Fitting a nanobody to the strand and helix of ThiS

The site on ThiS, a sulfur carrier protein from Aeromonadales, posed a problem of mixed chemistry. A strand alternating charged and oily side chains ran beside a helix bearing leucines and a glutamate. A binder had to cover the hydrocarbon while leaving each charge with either a partner or access to water.

The target sequence: MKIRFNQEKDIELKDGTTLIELLKELGLYKDGVAVAIDESIVKKADFENYVLKDGMNVDIFNMVSGG

The starting nanobody: QVQLQESGGGLVQAGGSLTLSCAVSGLTFSSVPMGWFRQAPGKEREFVAAIWASGVITYYTDSVKGRFTISRDNAKNTVFLQMNSLKPEDTAVYYCAAIYDSLLDSVERPSRVDYWGQGTQVTVSS

Co-folded model of the target and the binder:
């Protein structure tokens, strides 16, 4: 399946890939990370169970000040 | 003493298929994103495909999407490029690459590659 990452790149994922798997693989699963999917914030408690779907726009950014 | 050794190149007719392999030693392969780049005569080395450490994430340049498949076998420290529906414009030397800091916004840049293989020639005749 295919997603759009940070409004720049289309990347391919195995079907059934979760948001937490994506973050861990890219080295982005850290405190202060925020995720928007199709411009809606995903709560951190939902990362583990959030199954990514074909055509989603995934934006990943840091919200931690001073870092 | 990191070594990347490509194999599987050769001469093939347009529409044909080849599988490239890259054997990797001297690094913790299962923790390292890998990629394939290619260089046609008279051109700069260009990105073809990347695969992240577990194989969950792959990324391709537009001109090979749907035709090429990157994969890896972490038990054998090997990365592969399956090339189908080959075209004469795919003719190039193909290089295996190891990219420790593979950010999606910079993975396509040859300057971000930490280790290169020696290259294997792929020639597609019309």
């Amino acid at each position: 399946m295919k997603i759009r990452f940070n409004q720049e790149k289309d990347i391919e994922l195995k079907d059934g890939t979760t948001l937490i798997e994506l973050l861990k693989e890219l080295g982005l699963y850290k405190d202060g990370v925020a995720v928007a999917i199709d411009e809606s914030i995903v709560k951190k408690a939902d990362f583990e169970n959030y199954v990514l779907k074909d055509g989603m726009n995934v934006d990943i950014f840091n919200m931690v000040s001073g870092g | 003493q990191v070594q990347l050794q490509e194999s599987g190149g050769g001469l093939v007719q347009a529409g044909g298929s080849l599988t490239l392999s890259c054997a990797v030693s001297g690094l913790t392969f299962s923790s390292v994103p890998m990629g394939w780049f290619r260089q046609a005569p008279g051109k700069e080395r260009e990105f073809v495909a990347a695969i992240w450490a577990s194989g969950v994430i792959t990324y391709y340049t537009d001109s090979v999407k749907g035709r090429f498949t990157i994969s890896r076998d972490n038990a054998k420290n090997t990365v592969f490029l399956q090339m189908n529906s080959l075209k004469p414009e795919d003719t190039a030397v193909y290089y295996c690459a190891a990219i420790y800091d593979s950010l999606l916004d910079s993975v396509e840049r040859p300057s971000r590659v930490d280790y290169w293989g020696q290259g294997t020639q792929v020639t597609v005749s019309s």

The structures and binding effects described here were all computed, and only experiments could confirm them. Numbering runs sequentially along each chain, without an antibody scheme.

In the starting model, the binder's CDR2 loop lay along the target's strand and reached over to its helix, while CDR3 met the strand around K9. Each design was made from the best one so far, called the reference, and compared with it. Swapped residues always belong to the binder.

The first design combined A53->Y, G55->N and E108->K. A53 and G55 had only grazed the target near E25, while E108 formed a salt bridge with target K9. Introducing these swaps brought a large decline in predicted binding. No reliable pose emerged. Placing lysine opposite lysine may have caused repulsion, though crowding in CDR2 could also have contributed.

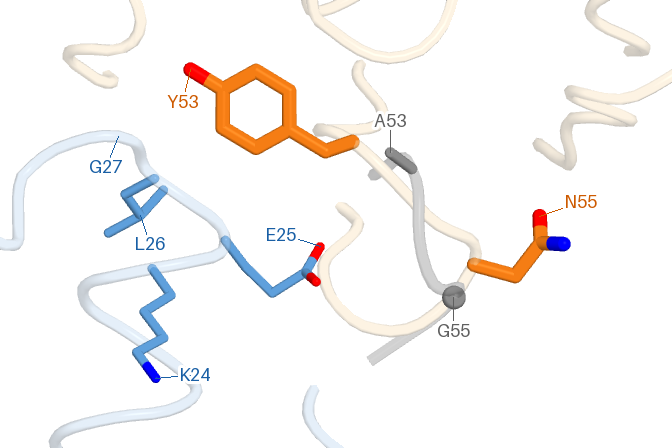
A53->Y and G55->N beside target K24, E25, L26 and G27, with old side chains in gray, new ones in orange and target residues in blue. In every panel, a dashed line is a polar contact in that particular model; the discussion ignores those that don't recur across predictions.

Next came W52->F, A53->H and L104->D. W52 had rested on target E25 and L26, A53 had brushed E25, and L104 had covered F5, K9, I11 and L26. Think of this set as a major downgrade to predicted binding. The complex could not be modelled with confidence. A charged aspartate on that oily patch was a plausible culprit, but it was not tested alone.

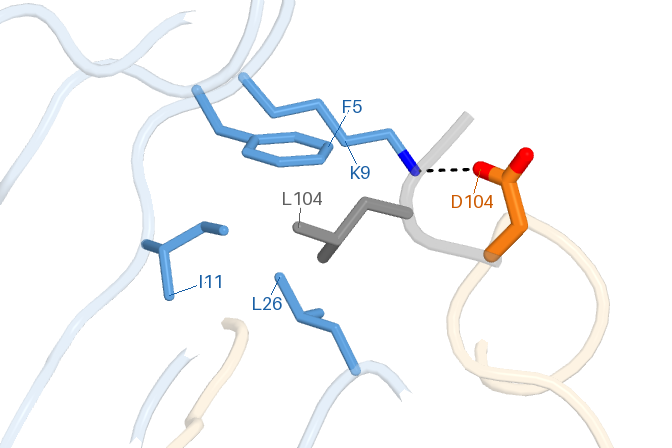
L104->D beside target F5, K9, I11 and L26.

W52->F was also tried with G55->W and V56->R. W52 had leaned on the target's helix, G55 had hardly met the target, and V56 had touched T17 while its backbone bonded to K14. With these swaps in place, the target was predicted to be engaged far worse than by the reference. The model found no settled pose, perhaps because the loop could not accommodate so much added bulk.

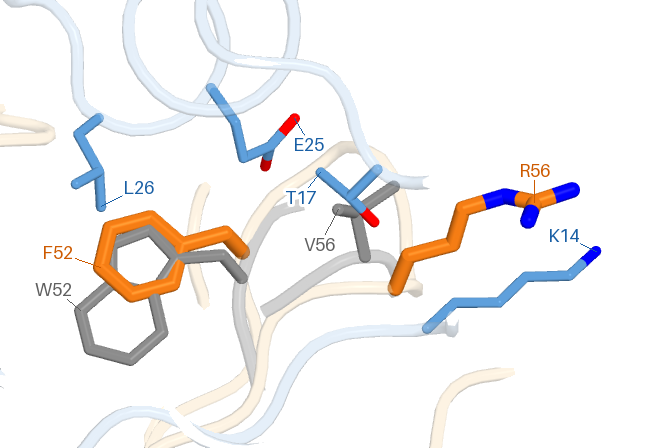
V56->R and W52->F near target K14, T17, E25 and L26.

Y59->R changed only the tyrosine lying across target K9, D10 and I11. Predicted affinity fell, and the binder's placement became uncertain. Arginine might have paired with D10, but it also brought positive charge near K9 and removed a broad ring from the strand.

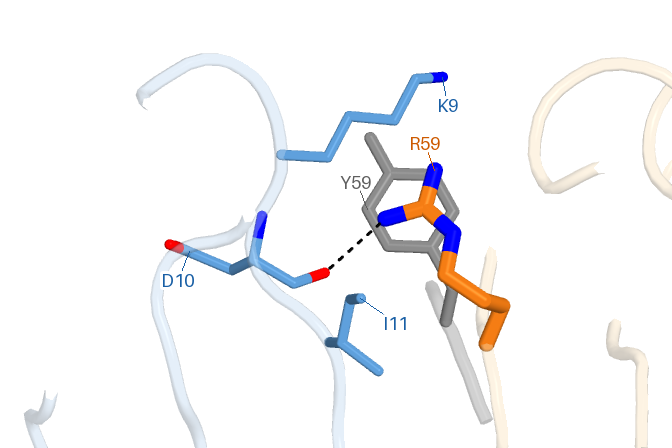
Y59->R beside target K9, D10 and I11.

G55->D added a side chain where glycine had skimmed target K14 and E25. The short version: likely no change in binding. D55 formed a salt bridge with K14, and binder W52 and S102 gained hydrogen bonds to the target's backbone. The cost of stripping water from the charges, or of losing glycine's flexibility, may have offset those gains. The swap was not kept.

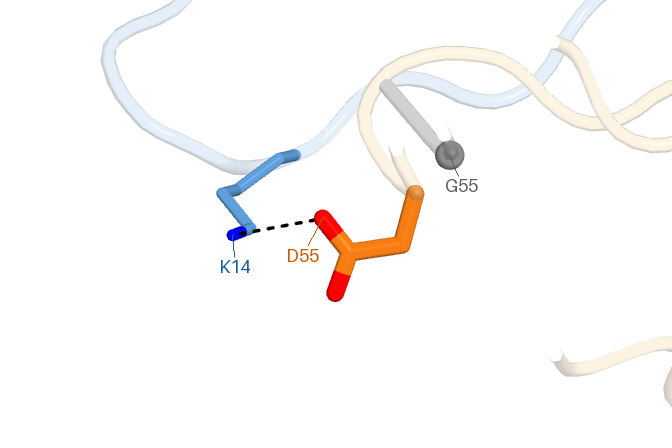
G55->D beside target K14.

The Y59->D variant put an acid in place of the ring over target K9, D10 and I11. It was predicted to be a weaker binder than the reference and had no dependable pose. Since both charges had now fared poorly here, the loss of tyrosine's packing surface seemed a likelier explanation than the sign of the charge.

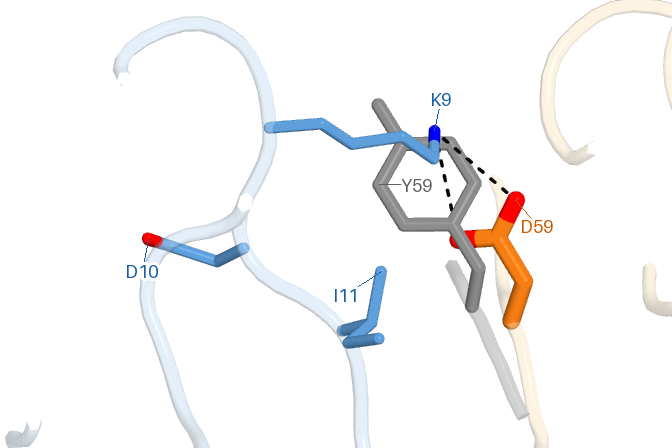
Y59->D beside target K9, D10 and I11.

T58->R altered a residue whose backbone was hydrogen bonded to that of target E12. What came of it was an improvement in predicted binding. R58 kept the backbone bond and added a salt bridge to E12, while binder L103 came to rest on target L28. The existing strand pairing probably held the arginine conveniently close to the acid. This design became the reference.

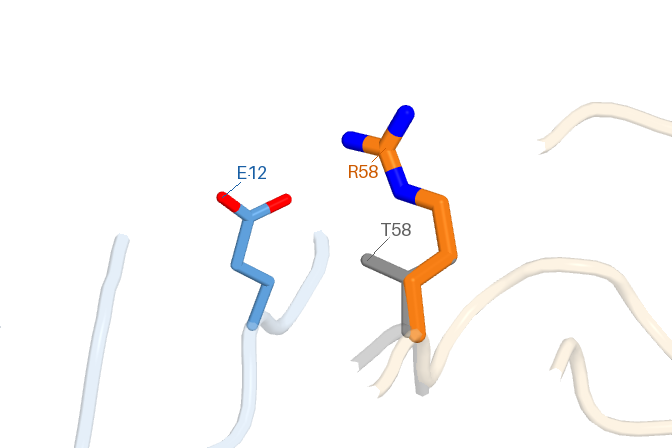
T58->R beside target E12.

I57->F, S102->N and E108->K followed together. I57 had nestled among target I11, L13, L22, E25 and L26, S102 had touched L26, and E108 had paired with K9. The set amounted to a steep downgrade in predicted binding, with no trustworthy pose. Phenylalanine may have overfilled the groove between strand and helix, although the charge reversal facing K9 was again a suspect.

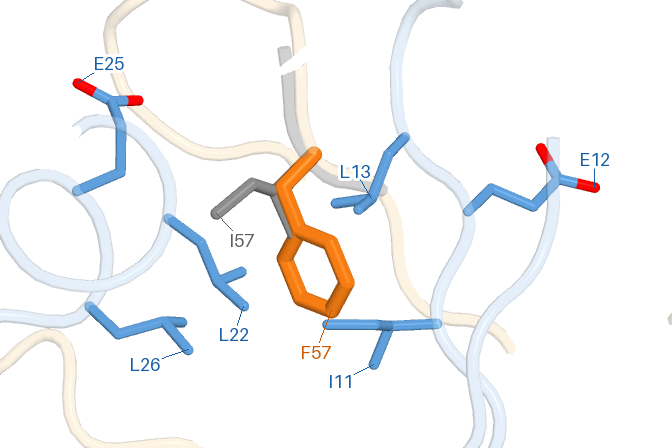
I57->F overlaid on the reference pose, among target I11, E12, L13, L22, E25 and L26.

Another design trimmed side chains with V56->A, I57->V and P110->A. V56 had touched target T17 and bonded to the K14 backbone, I57 had filled the groove, and P110 had made no lasting contact. With these in place, the modelled binder engaged the target better than the reference did. A56 kept the backbone bond but left T17, and V57 retained L13, L22 and E25. Binder K65 gained a salt bridge to target D10, while Y59 and L104 lost touch with I11. Smaller side chains may have let the loop seat more comfortably, though no swap could be credited individually. All three were carried forward.

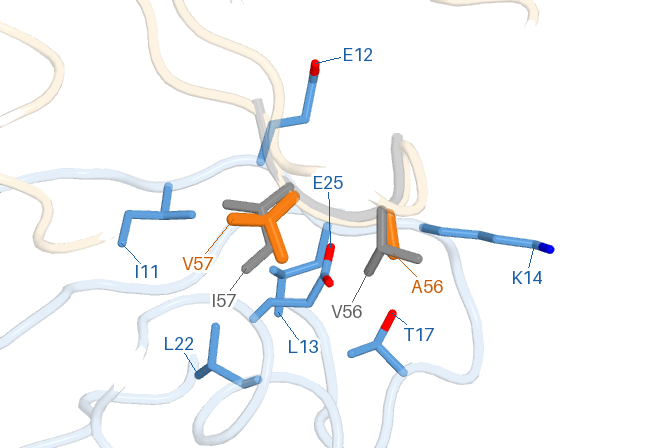
I57->V and V56->A near target I11, L13, K14, T17, L22 and E25.

V57->I was then combined with Y59->T and D105->I. V57 had sat against target L13, L22 and E25, Y59 had lain on K9 and D10 with a hydrogen bond to K9, and D105 had just reached K9. Computed affinity dropped sharply. I57 touched the same residues as valine, T59 met K9 and bonded to the D10 backbone, and I105 made no persistent contact. Binder S54 also lost its backbone bond to E25. Because isoleucine had been tolerated at 57 earlier, losing the ring or the acid near K9 seemed the likelier cause.

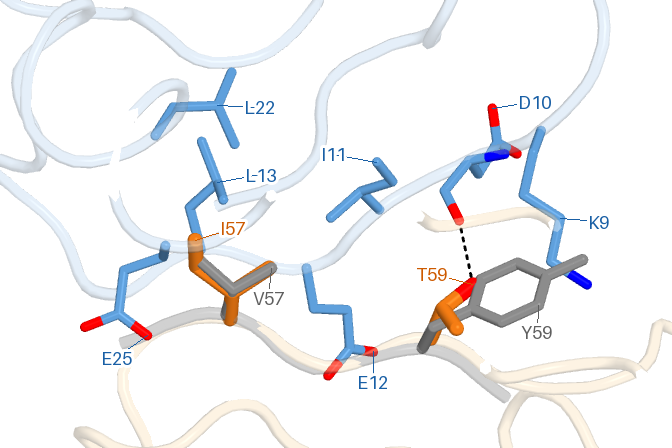
V57->I and Y59->T near target K9, D10, I11, L13, L22 and E25.

S54->L, R58->Y and S102->N replaced polar partners of target E25, E12 and the G27 backbone, respectively. In short, binding was likely worse. L54 traded a side-chain hydrogen bond for packing on E25, Y58 lay on E12 and L13, and N102 bonded to the E25 backbone. Several other hydrogen bonds to E25 appeared, but the salt bridges to E12 and D10 vanished, which may have mattered more.

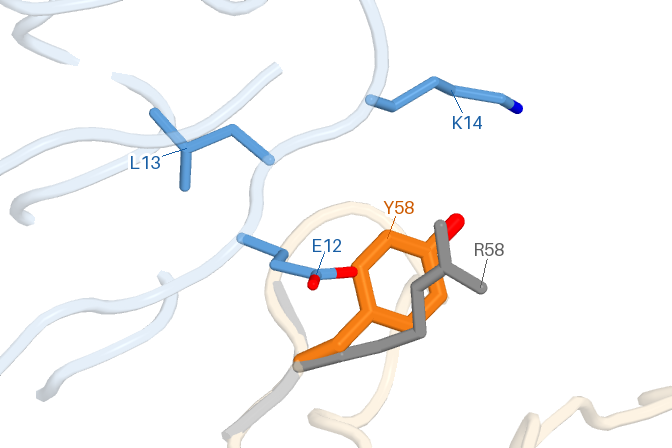
R58->Y beside target E12, L13 and K14.

The variant with V57->K, Y59->H and L103->Y changed the residues lying in the groove, over target K9 and D10, and against target L28. It came out as a much weaker binder in the prediction, without a credible pose. Burying lysine among leucines would be costly, and the tyrosine over the strand had again been removed.

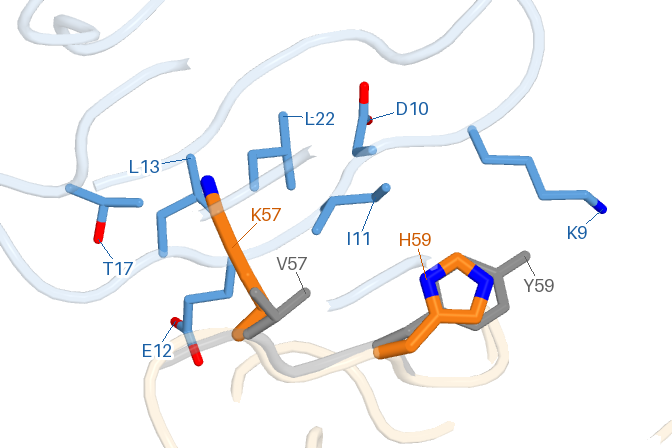
V57->K and Y59->H overlaid on the reference pose, near target K9, D10, I11, L13 and L22.

A53->V, L103->I and L104->V introduced side chains that branch close to the backbone. A53 had grazed target E25, L103 had touched L28, and L104 had covered F5 and K9. The result was a decline in predicted binding. V53 met E25 and V104 reached F5, K9 and L26, but I103 lost L28. The bridge from binder K65 to target D10 also broke, and binder D105 approached the like charge of target E8. Those changes may have outweighed the added packing.

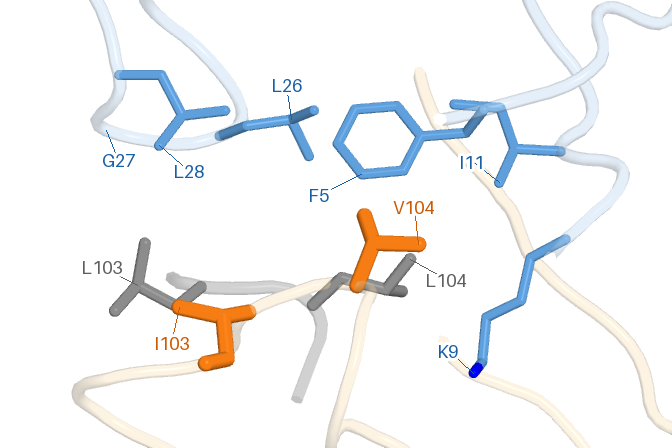
L104->V and L103->I near target F5, K9, I11, L26 and L28.

P33->V, S102->P and L104->I were tried as a group. P33 had made no steady contact, S102 had bonded to the backbone of target G27, and L104 had rested on F5 and K9. Think of these as an upgrade to predicted binding. P102 lay against L26, I104 added I11 to its contacts, and V33 stayed clear of the target. Binder V57 lost L22, and Y59 lost D10. Proline may have steadied CDR3 while isoleucine fitted the oily patch better, but their effects were not separated. This became the reference.

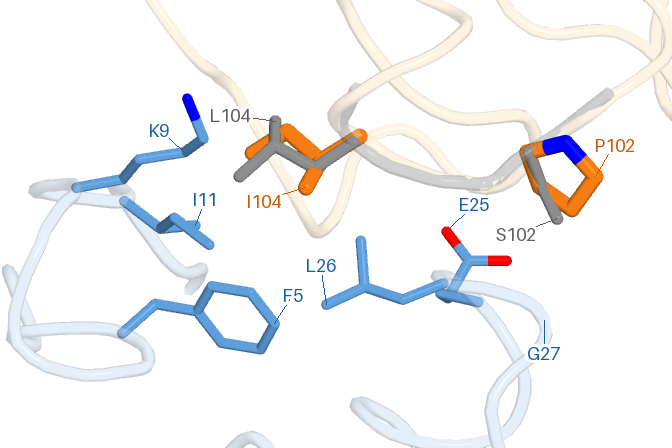
L104->I and S102->P near target F5, K9, I11, L26 and G27.

G55->I replaced the glycine that only brushed target E25. With it in place, modelled engagement was far poorer than for the reference, and no clear pose remained. Aspartate had been tolerated here, so glycine was not indispensable. A bulky, branched hydrocarbon probably suited the turn's shape or polar surroundings badly.

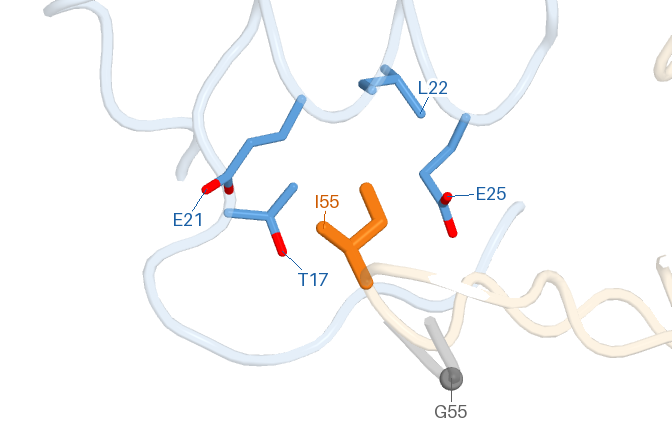
G55->I overlaid on the reference pose, near target T17, E21, L22 and E25.

R58->Y, Y59->L and L103->P altered the binder's partners for target E12, K9 and L28, respectively. Predicted affinity fell steeply. Y58 kept the backbone bond and lay on E12 and L13 but could not form the salt bridge. L59 still touched K9, while P103 lost L28 and neighboring P102 left L26. The damage may have been spread across both loops.

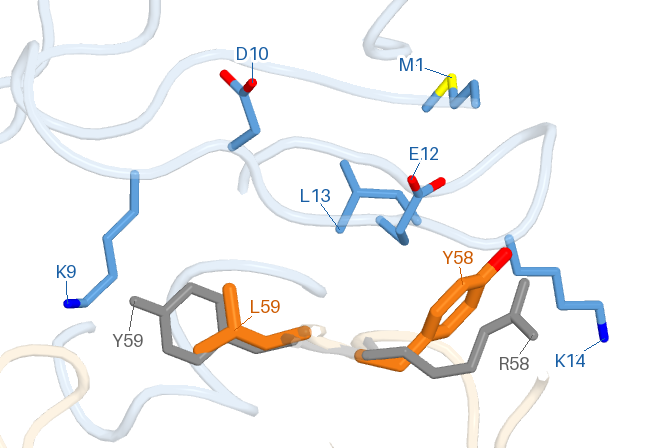
R58->Y and Y59->L near target K9, D10, E12, L13 and K14.

A56->T, Y59->K and L103->F changed residues that had bonded to the target's K14 backbone, lain on K9 and touched L28. The verdict was likely much worse binding. T56 kept its bond and reached T17, K59 met K9 and I11, and F103 merely grazed L26. Lysine beside target K9 and the loss of L28 could each have hurt, despite the new contacts.

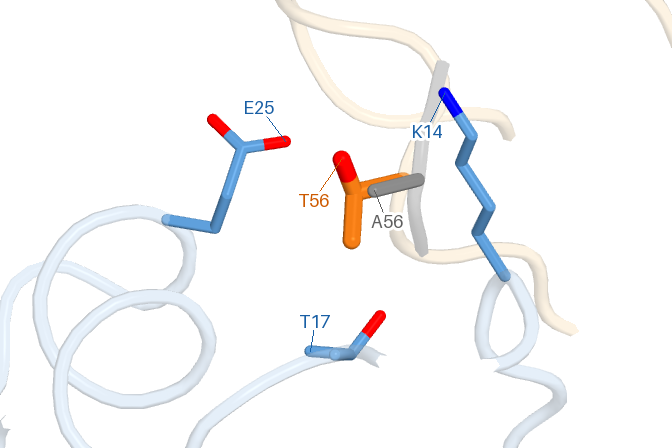
A56->T beside target K14, T17 and E25.

The best design overall carried P33->V, V56->A, I57->V, T58->R, S102->P, L104->I and P110->A. It was predicted to bind far better than the starting nanobody, with a confidently modelled interface.

Its sequence: QVQLQESGGGLVQAGGSLTLSCAVSGLTFSSVVMGWFRQAPGKEREFVAAIWASGAVRYYTDSVKGRFTISRDNAKNTVFLQMNSLKPEDTAVYYCAAIYDPLIDSVERASRVDYWGQGTQVTVSS

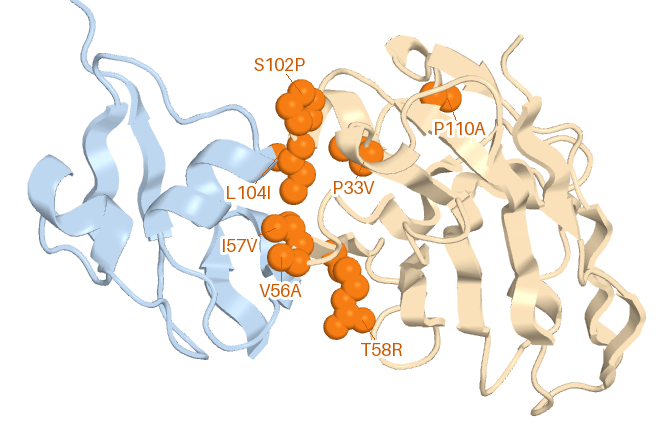
The final complex, with the target in pale blue, the binder in pale orange and side chains that differ from the start as orange spheres.

For this target, the predictions favored a CDR2 whose backbone paired with target E12 and K14 through binder positions 58 and 56. Arginine at 58 added a salt bridge to E12, the only improvement traced to a single swap. The best design also matched target D10 with binder K65, and target K9 with binder D105 and E108. Binder W52 and S54 held the helix around E25 by packing and hydrogen bonding.

The oily surface favored modest aliphatic side chains on the binder: valine at 57 against L13, proline at 102 against L26, leucine at 103 against L28, and isoleucine at 104 over F5 and I11. Tyrosine was preferred at 59, where every design that replaced it fared worse, and alanine sufficed at 56. The predictions argued against a bulky hydrophobic residue at 55. Less firmly, since those swaps came in groups, they also disfavored charge at 57 or 104, a large ring at 57, replacing L103, and lysine facing target K9. Extra contacts alone did not ensure better predicted binding.